Reading a nanobody interface on a DUF4926 domain, one substitution at a time

A tryptophan on a strand of the target gives a binder a broad, flat aromatic surface. A second tryptophan lies further along the sequence, with a lysine between them. Nearby strands add a phenylalanine, a valine and an alanine, while glutamates and an arginine supply charge. A good partner must therefore cover greasy surface and also answer charges of both signs.

The target is a DUF4926 domain-containing protein from an unclassified Chamaesiphon, and the binder is a nanobody, a single antibody domain that reaches its target mainly through three loops, CDR1, CDR2 and CDR3. Structures and binding effects alike are computed here, not measured in any experiment. Numbering runs sequentially along each chain as shown.

Target sequence: MKNPELFDVIELLIDLPAHSLCAGDRGAICEEYGNSQYEVEFTNSDGESIALVALSIDSFVIVWRSASKTWVPIAEKIQAILSALPEDNLSKVFEFARSVHNERISA
Starting nanobody: QVQLVESGGGLVQAGGSLRLSCAASGFTFRILLVWWYRQAPGKEREWVAAILGASGKTWYADSVKGRFTISRDNAKNTVYLQMNSLKPEDTAVYYCNVLAFDGSTDGEDYWGQGTQVTVSA

This is the structural model for those sequences.
């Protein structure tokens, strides 16, 4: 996956209870600090800012690329998540993916 | 359906000022980010300024820093670009681009049709 850039939209992979944020919450990259650290602004459902948080690259996945104005395909998002998982977690993902694949074929 | 309408373009002499507006209609959406882009004839579209929808944090291309100011009026659902000390190199069609949620789980980005800015020597 390409490195995050200014104005990309990200989705959290972790909870951040100190900021009342959960995995799945989305924000926009508003600064790049280097060393794989990024400042992200999170907004509520009304578009109001609720947090500005410095995050490491491994705590989020990019969902929208500002440079191309395109949504990131789901397979690419999944690959980014998998690249950071330990072997035990990868085995769980493989078992689930096999189950989903079997449902499509049996249809 | 969301629509964006740019206005405020025109002909101005170098050193002059213009204020562009980008008005959003279809008012059930939440604006996440707003950009101004510009495109001169025969050139690629380039980013000029950006503002976060809520916090009002702003960014500018180096070529316009200190001369252009992006701002937002949430009550009017409108974003502005104040362009001061205009140069002939600023001549372009100016576009607003908005990333917003329309009530779905994913947001959408929207483009206006553009407004012409012409700066004469």

In the starting model, the binder's Trp35 and Leu99 lie against target Trp64, and Trp35 also meets target Phe7. Binder Trp59 covers target Leu6, Phe7 and Cys30. Around this core, binder Lys57 pairs with target Glu31, Asp106 pairs with target Arg26, and Tyr37 and Asn97 hydrogen-bond to target Lys69. Each variant below is built on the current lead, the best design so far, and compared with it.

1. The first variant carries Leu32→Trp/Ser55→Asn. In CDR1, Leu32 rests on target Val9; in CDR2, Ser55 hydrogen-bonds to target Glu41 through both backbone and side chain. When the pair is introduced, the complex with the target is predicted to be tighter, so both substitutions are carried forward. Yet Trp32 makes no steady contact, Asn55 only grazes target Ser49, and Leu33 loses its packing on target Phe7. The modelled contacts do not explain the gain.

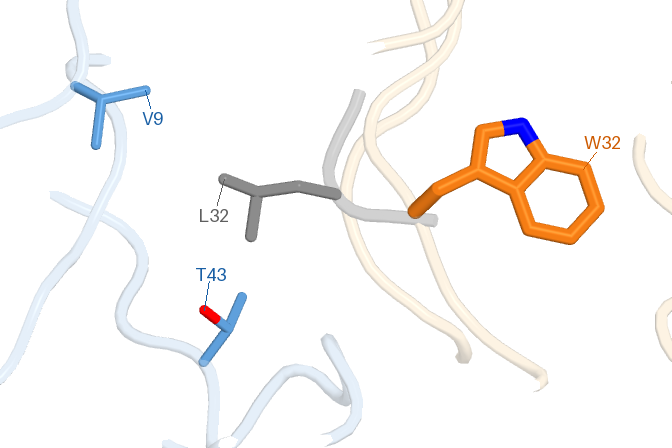
Close-up of Leu32→Trp in the binder, with the old side chain in gray, the new one in orange, and target residues Val9 and Thr43 in blue. In every panel, a dashed line is a polar contact in that particular model; the text follows the consensus of the predictions, so the two can differ.

2. The next variant combines Trp32→Asp/Asn97→Leu/Phe101→Tyr/Thr105→Ser. Trp32 and Phe101 have no steady partners in the current lead. In CDR3, Asn97 hydrogen-bonds to and packs against target Lys69, while the backbone of Thr105 hydrogen-bonds to target Arg26. For this binder, the association with the target is predicted to be strongly disfavored relative to the current lead, which stays unchanged. The model no longer places the binder reliably, so no new contacts can be read. One possible factor is Leu97, whose nonpolar side chain cannot hydrogen-bond to Lys69, but the four changes are not separated.

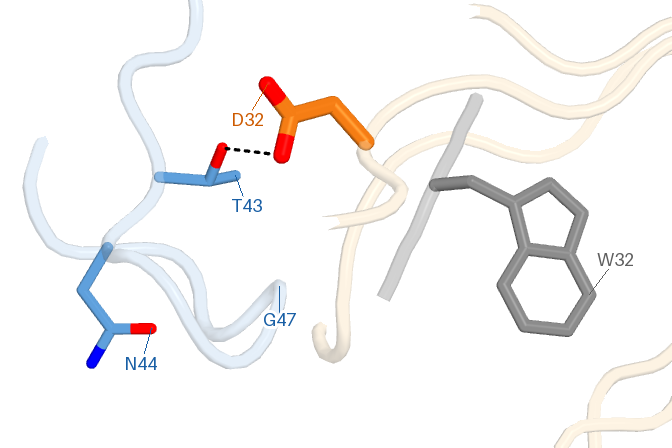
Close-up of Trp32→Asp in the binder, with target residues Thr43, Asn44 and Gly47.

3. Here the substitutions are Trp35→Tyr/Leu52→His. Trp35, in CDR1, covers target Phe7 and Trp64; Leu52, in CDR2, touches target Ala28 and Glu41. With both in place, predicted binding falls sharply, and the current lead is kept. The binding pose is again unreliable. Tyrosine is aromatic but smaller than tryptophan, so it may cover the two target rings less well; the share owed to His52 is unknown.

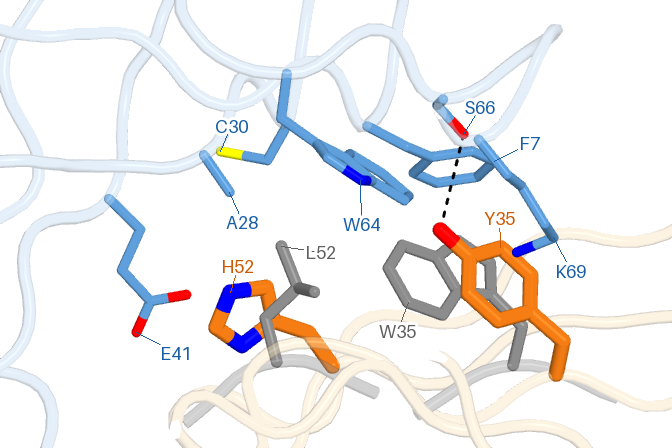
Close-up of Trp35→Tyr and Leu52→His in the binder, with target residues Phe7, Ala28, Cys30, Glu41, Trp64, Ser66 and Lys69.

4. This variant makes three changes to nonpolar residues, Leu33→Asn/Leu52→Ile/Leu99→Ile. Leu33 lightly touches target Val9 and Ala28, Leu52 packs on Ala28 and Glu41, and Leu99 lies against Trp64. When they are introduced together, the complex with the target is predicted to be far weaker, and none is retained. No dependable arrangement emerges from the model. Asn33 may contribute by placing a polar side chain beside nonpolar target residues, though the other two changes could matter as much.

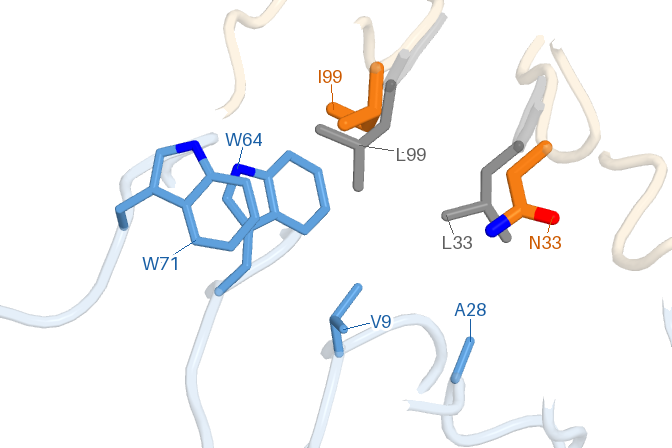
Close-up of Leu99→Ile and Leu33→Asn in the binder, with the variant laid onto the earlier design's pose and target residues Val9, Ala28, Trp64 and Trp71 drawn.

5. A single substitution, Lys57→Arg, follows in CDR2. Lys57 packs on target Cys30 and forms salt bridges with target Glu31 and Glu39. For the binder carrying Arg57, the association with the target is predicted to be on par with the current lead, which therefore keeps Lys57. Arg57 still meets Cys30 and pairs with Glu39, though not with Glu31. Both side chains are positively charged, which probably explains why the exchange costs so little.

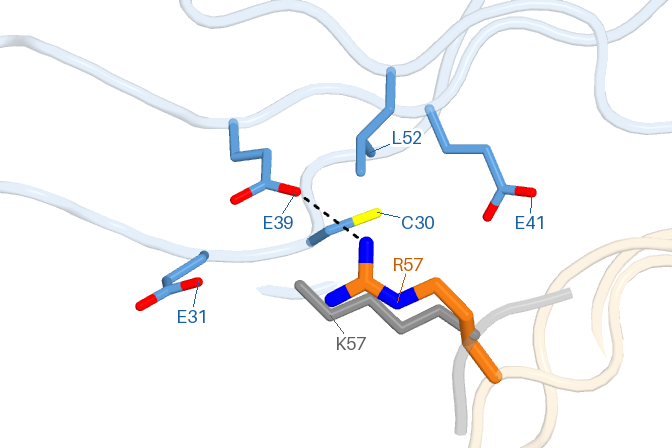
Close-up of Lys57→Arg in the binder, with target residues Cys30, Glu31, Glu39, Glu41 and Leu52.

6. Trp35→Asn is tested alone. Trp35 is the CDR1 residue that spans target Phe7 and Trp64. With Asn35 in place, predicted binding drops steeply, and Trp35 stays. The model finds no trustworthy pose. Because nothing else changes, the loss belongs to this position: a small polar side chain likely cannot replace a large aromatic one against two target rings.

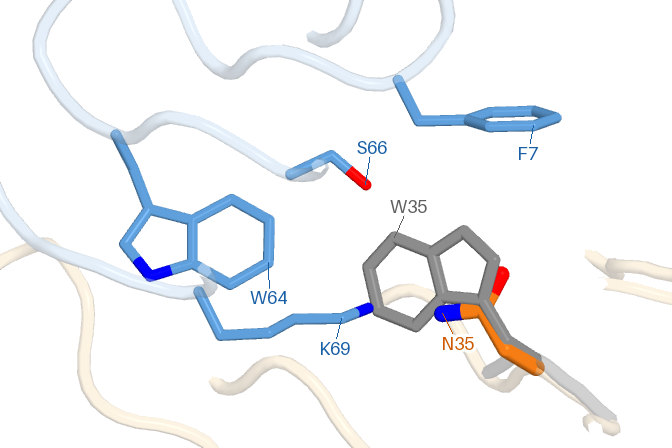
Close-up of Trp35→Asn in the binder, with the variant laid onto the earlier design's pose and target residues Phe7, Trp64, Ser66 and Lys69 drawn.

7. The pair Leu33→Ile/Ala54→Met comes next. Leu33 grazes target Val9 and Ala28, and Ala54, in CDR2, grazes target Gly47 and Glu48. When both are introduced, the complex with the target is predicted to be no different, so neither is carried forward. Ile33 lightly touches Phe7 and Ala28, Met54 packs on Glu48, and the backbone hydrogen bond from Thr105 to Arg26 disappears. Leucine and isoleucine are similar in size and polarity, which fits the small effect at position 33.

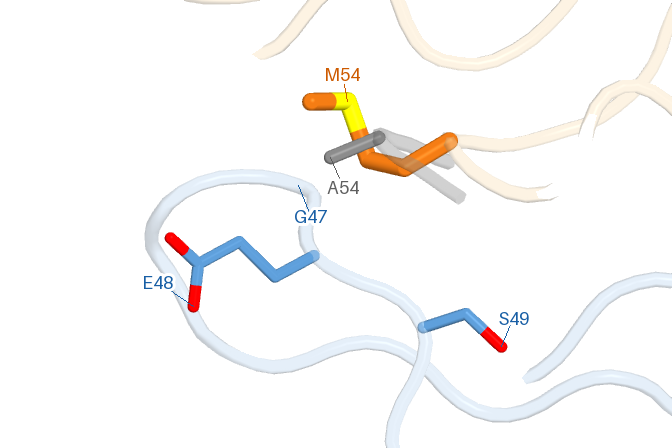
Close-up of Ala54→Met in the binder, with target residues Gly47, Glu48 and Ser49.

8. Gly107→Leu is a lone change in CDR3. Gly107 has no side chain and meets target Trp71 through a backbone hydrogen bond. For the binder carrying Leu107, the association with the target is predicted to be favored over the current lead, and Leu107 is carried forward. The hydrogen bond gives way to packing on Trp71. Elsewhere, Arg30 pairs with target Asp46, and Trp32 reaches Ala28 and Glu41, while Lys57 loses Cys30 and Glu39. The likely benefit is a nonpolar side chain set against an aromatic ring.

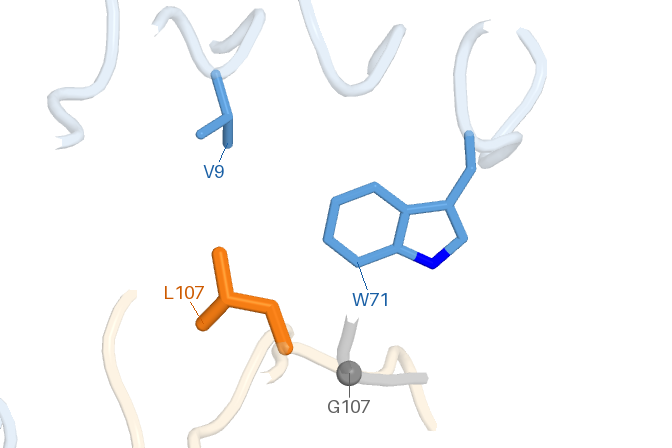
Close-up of Gly107→Leu in the binder, with target residues Val9 and Trp71.

9. Four substitutions arrive together: Arg30→Ile/Asn55→Ser/Phe101→Glu/Asp106→Arg. Arg30 touches target Ser45 and pairs with Asp46, Asn55 grazes Glu41, Phe101 packs on Ser45, and Asp106 has no steady partner. With all four in place, predicted binding rises, and all are carried forward. Ile30 packs on Ser45 and Gly47, Ser55 hydrogen-bonds to Glu41, Glu101 grazes Arg26, and Arg106 packs on Trp71. Arginine's longer side chain may help it reach Trp71 where aspartate made no contact, but the gain cannot be assigned to one change.

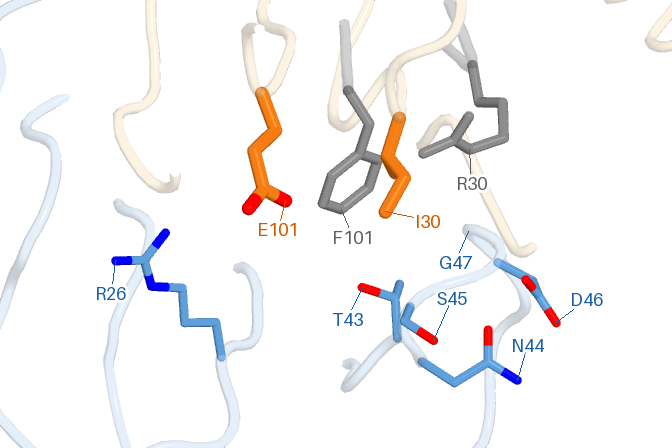
Close-up of Arg30→Ile and Phe101→Glu in the binder, with target residues Arg26, Thr43, Asn44, Ser45, Asp46 and Gly47.

10. This variant carries Leu52→Arg/Trp59→Ile/Thr105→Gln. Leu52 packs on target Glu41, Trp59 covers Leu6, Phe7 and Cys30, and the backbone of Thr105 hydrogen-bonds to Arg26. When the three are introduced, the complex with the target is predicted to be much weaker, and the current lead stands. Arg52 does form a salt bridge with Glu41, and Gln105 keeps the backbone bond. However, Ile59 loses Cys30, Trp35 and Leu107 lose Trp64, and Arg106 loses Trp71. Isoleucine's smaller, non-aromatic side chain may be part of the problem.

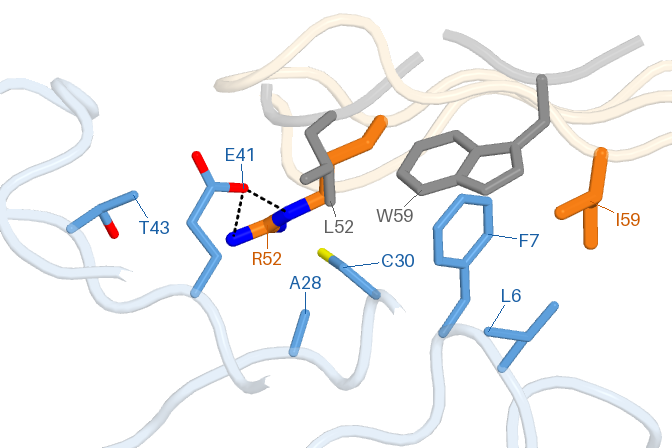
Close-up of Leu52→Arg and Trp59→Ile in the binder, with target residues Leu6, Phe7, Ala28, Cys30, Glu41 and Thr43.

11. The substitutions are Ser55→Pro/Asn97→Ser/Leu107→Ile. Ser55 hydrogen-bonds to target Glu41, Asn97 to Lys69, and Leu107 packs on Val9, Trp64 and Trp71. For this binder, the association with the target is predicted to be disfavored relative to the current lead, so none is kept. Ile107 retains all three partners, but Pro55 and Ser97 have no steady contact. The lost polar contacts may matter, although the backbones of Gly53 and Ala54 now hydrogen-bond to Glu41.

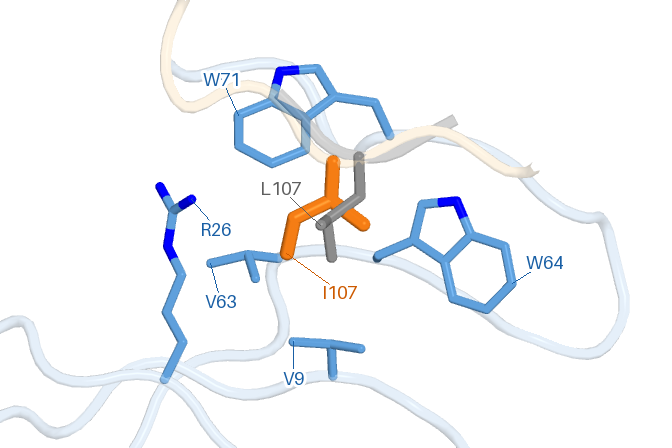
Close-up of Leu107→Ile in the binder, with target residues Val9, Arg26, Val63, Trp64 and Trp71.

12. Now come Ala50→Asp/Ala54→Ile/Leu99→Phe/Leu107→Met. Ala50 sits on target Phe7, Ala54 on Glu48 and Ser49, Leu99 on Trp64, and Leu107 on Val9, Trp64 and Trp71. With these in place, predicted binding falls heavily, and the current lead is unchanged. The model offers no reliable contacts to compare. Asp50 would put a negative charge where a small nonpolar side chain met Phe7, a plausible but unisolated cause.

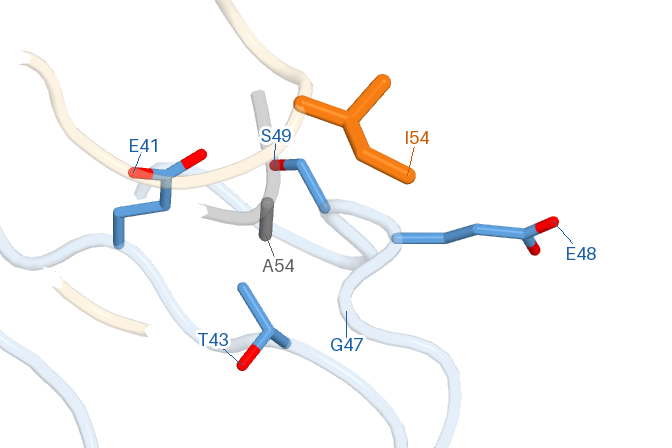
Close-up of Ala54→Ile in the binder, with target residues Glu41, Thr43, Gly47, Glu48 and Ser49.

13. Two CDR3 residues change in Leu99→Lys/Arg106→Phe. Leu99 packs on target Trp64, and Arg106 on Trp71. When both are introduced, the complex with the target is predicted to be far weaker, and neither is retained. Its pose is too uncertain to interpret. Lys99 exchanges a nonpolar side chain for a charged one at a nonpolar contact, which may contribute.

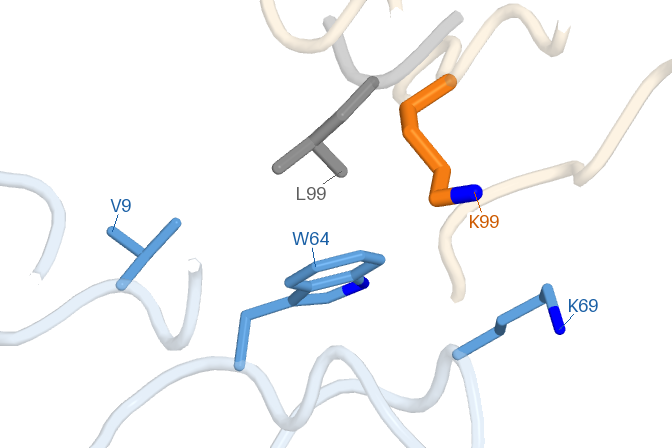
Close-up of Leu99→Lys in the binder, with target residues Val9, Trp64 and Lys69.

14. The next pair is Trp59→Tyr/Leu99→Phe. Trp59 covers target Leu6, Phe7 and Cys30, while Leu99 rests on Trp64. For the binder carrying both, the association with the target is predicted to be strongly disfavored relative to the current lead, which remains in place. Tyr59 keeps Phe7 and its side chain hydrogen-bonds to the backbone of Cys30, but Leu6 is lost. Phe99 touches Val9, Trp64 and Trp71, while Arg106 loses Trp71 and Leu107 loses Val9. The bulkier Phe99 may be displacing its neighbors.

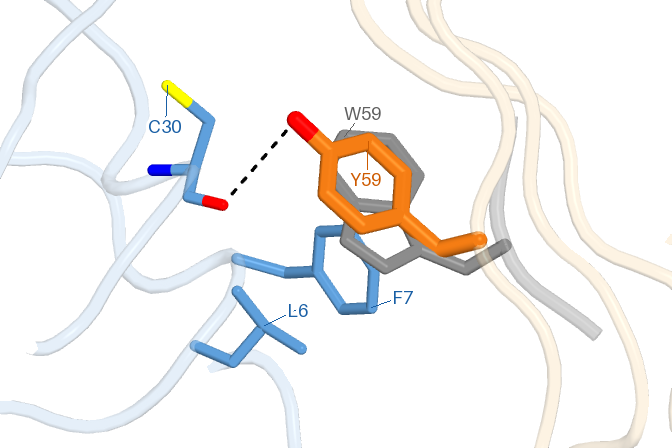
Close-up of Trp59→Tyr in the binder, with target residues Leu6, Phe7 and Cys30.

15. This variant combines Ala54→Met/Asn97→Tyr/Asp109→Ser. Ala54 packs on target Glu48 and Ser49, Asn97 hydrogen-bonds to Lys69, and Asp109 packs on Trp64 and Lys69. With the three in place, predicted binding falls by a wide margin, and all are dropped. No dependable pose remains. Ser109 removes a negative charge beside the positive Lys69, one possible reason among several.

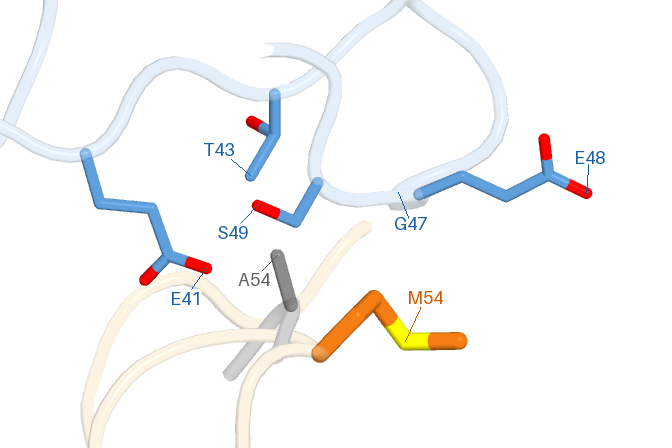
Close-up of Ala54→Met in the binder, with target residues Glu41, Thr43, Gly47, Glu48 and Ser49.

16. Three substitutions follow, Ile30→His/Leu33→Ile/Lys57→Arg. Ile30 packs on target Ser45 and Gly47, Leu33 on Phe7, and Lys57 only grazes Cys30 and Glu31. When they are introduced, the complex with the target is predicted to be tighter, and all three are carried forward. His30 keeps Gly47, Ile33 keeps Phe7, and Arg57 forms salt bridges with both Glu31 and Glu39. That charge pairing may help, though the same arginine alone made no difference in an earlier lead.

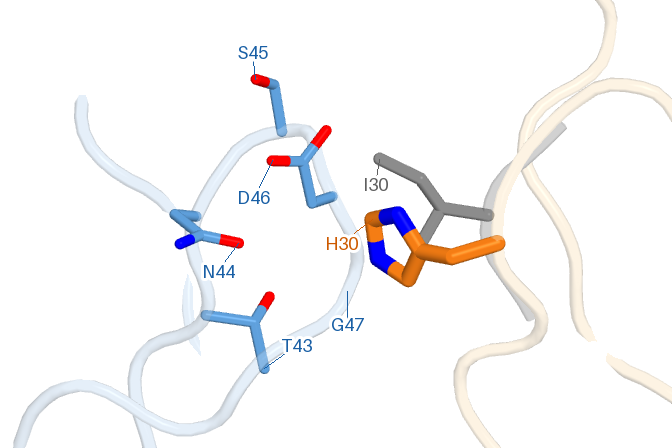
Close-up of Ile30→His in the binder, with target residues Thr43, Asn44, Ser45, Asp46 and Gly47.

17. Here the changes are His30→Ile/Gly53→Tyr/Thr105→Gly. His30 packs on target Gly47, Gly53 has no steady contact, and Thr105 grazes Arg26 and Trp71. For this binder, the association with the target is predicted to be favored over the current lead, so all three are carried forward. Ile30 packs on Ser45, Tyr53 still touches nothing steadily, and the backbone of Gly105 hydrogen-bonds to Arg26. Glu101, itself unchanged, now forms a salt bridge with Arg26; this pairing of opposite charges may support the gain.

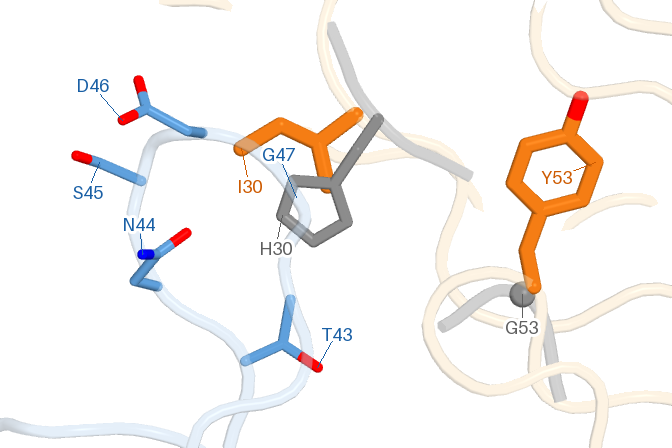
Close-up of His30→Ile and Gly53→Tyr in the binder, with target residues Thr43, Asn44, Ser45, Asp46 and Gly47.

18. This variant carries Trp32→Leu/Ala54→Gly/Glu101→Met/Asp109→Asn. Trp32 now packs on target Val9, Arg26, Gly27, Ala28 and Thr43; Ala54 meets Glu48 and Ser49; Glu101 pairs with Arg26; and Asp109 packs on Trp64 and Lys69. With all four in place, predicted binding falls, and none is adopted. Leu32 only grazes Thr43, Gly54 makes light contacts, and Met101 has no steady partner, while Asn109 keeps both of its own. Losing tryptophan's broad surface is a likely contributor, alongside the lost charge pair.

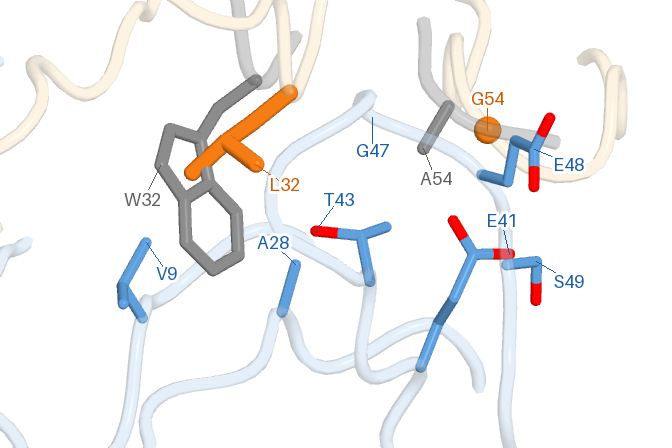
Close-up of Trp32→Leu and Ala54→Gly in the binder, with target residues Val9, Ala28, Glu41, Thr43, Gly47, Glu48 and Ser49.

The overall best design is the one reached with Ile30, Tyr53 and Gly105 in the seventeenth variant. It is predicted to bind far better than the starting nanobody, and its modelled interface is confident.

Best design: QVQLVESGGGLVQAGGSLRLSCAASGFTFIIWIVWWYRQAPGKEREWVAAILYASGRTWYADSVKGRFTISRDNAKNTVYLQMNSLKPEDTAVYYCNVLAEDGSGRLEDYWGQGTQVTVSA

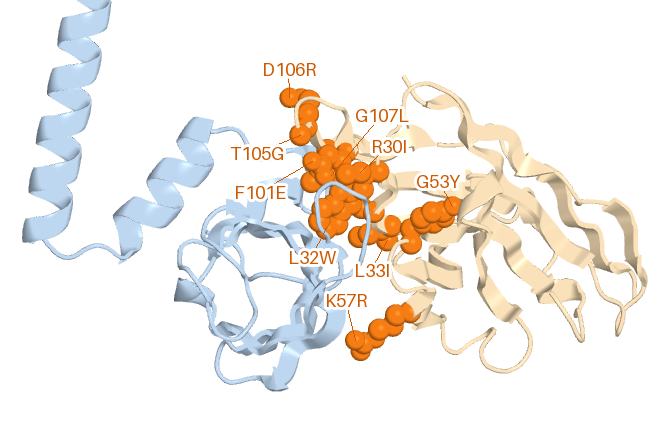
The whole final complex, with the target in pale blue, the binder in pale orange, and side chains that differ from the start shown as orange spheres.

What this target wants from a binder, as far as the predictions show, is a nonpolar core with charges matched around it. The firmest lesson is binder Trp35 against target Phe7 and Trp64: asparagine alone is heavily disfavored, and tyrosine appears only in a failing pair. The other isolated gain is Leu107, whose nonpolar side chain is favored over glycine beside Trp71. Isoleucine and methionine there occur only in losing combinations, so their own effects remain unknown.

Around that core, the predictions favor keeping Trp59 over Leu6, Phe7 and Cys30, Leu99 on Trp64, Leu52 near Glu41, and small Ala50 on Phe7. Every replacement tried at these positions sits in a losing combination, so caution is wise but individual blame is not proven. Position 33 accepts leucine or isoleucine; asparagine appears only in a failing set. Trp32 becomes useful as its contacts develop, despite having none when it first arrives.

At the charged rim, position 57 suits a positive side chain facing Glu31 and Glu39, and lysine and arginine are interchangeable when tested alone. Glu101 opposite Arg26, Asn97 and Asp109 near Lys69, and Ser55 near Glu41 all belong to the best design, but their separate contributions are unresolved. Arg106 can lie along Trp71. At position 105 the backbone makes the useful contact with Arg26, so the side chain may matter less. Position 30 tolerates isoleucine or histidine within improving sets, and Tyr53 has no steady contact to explain any benefit.

The predictions therefore favor preserving the large aromatic and nonpolar contacts first, then matching charges around them. They advise against putting small polar side chains in place of Trp35, and suggest caution with charged ones at the nonpolar core. A new salt bridge is no guarantee either: Arg52 gains one with Glu41 in a variant that is predicted to bind far worse overall.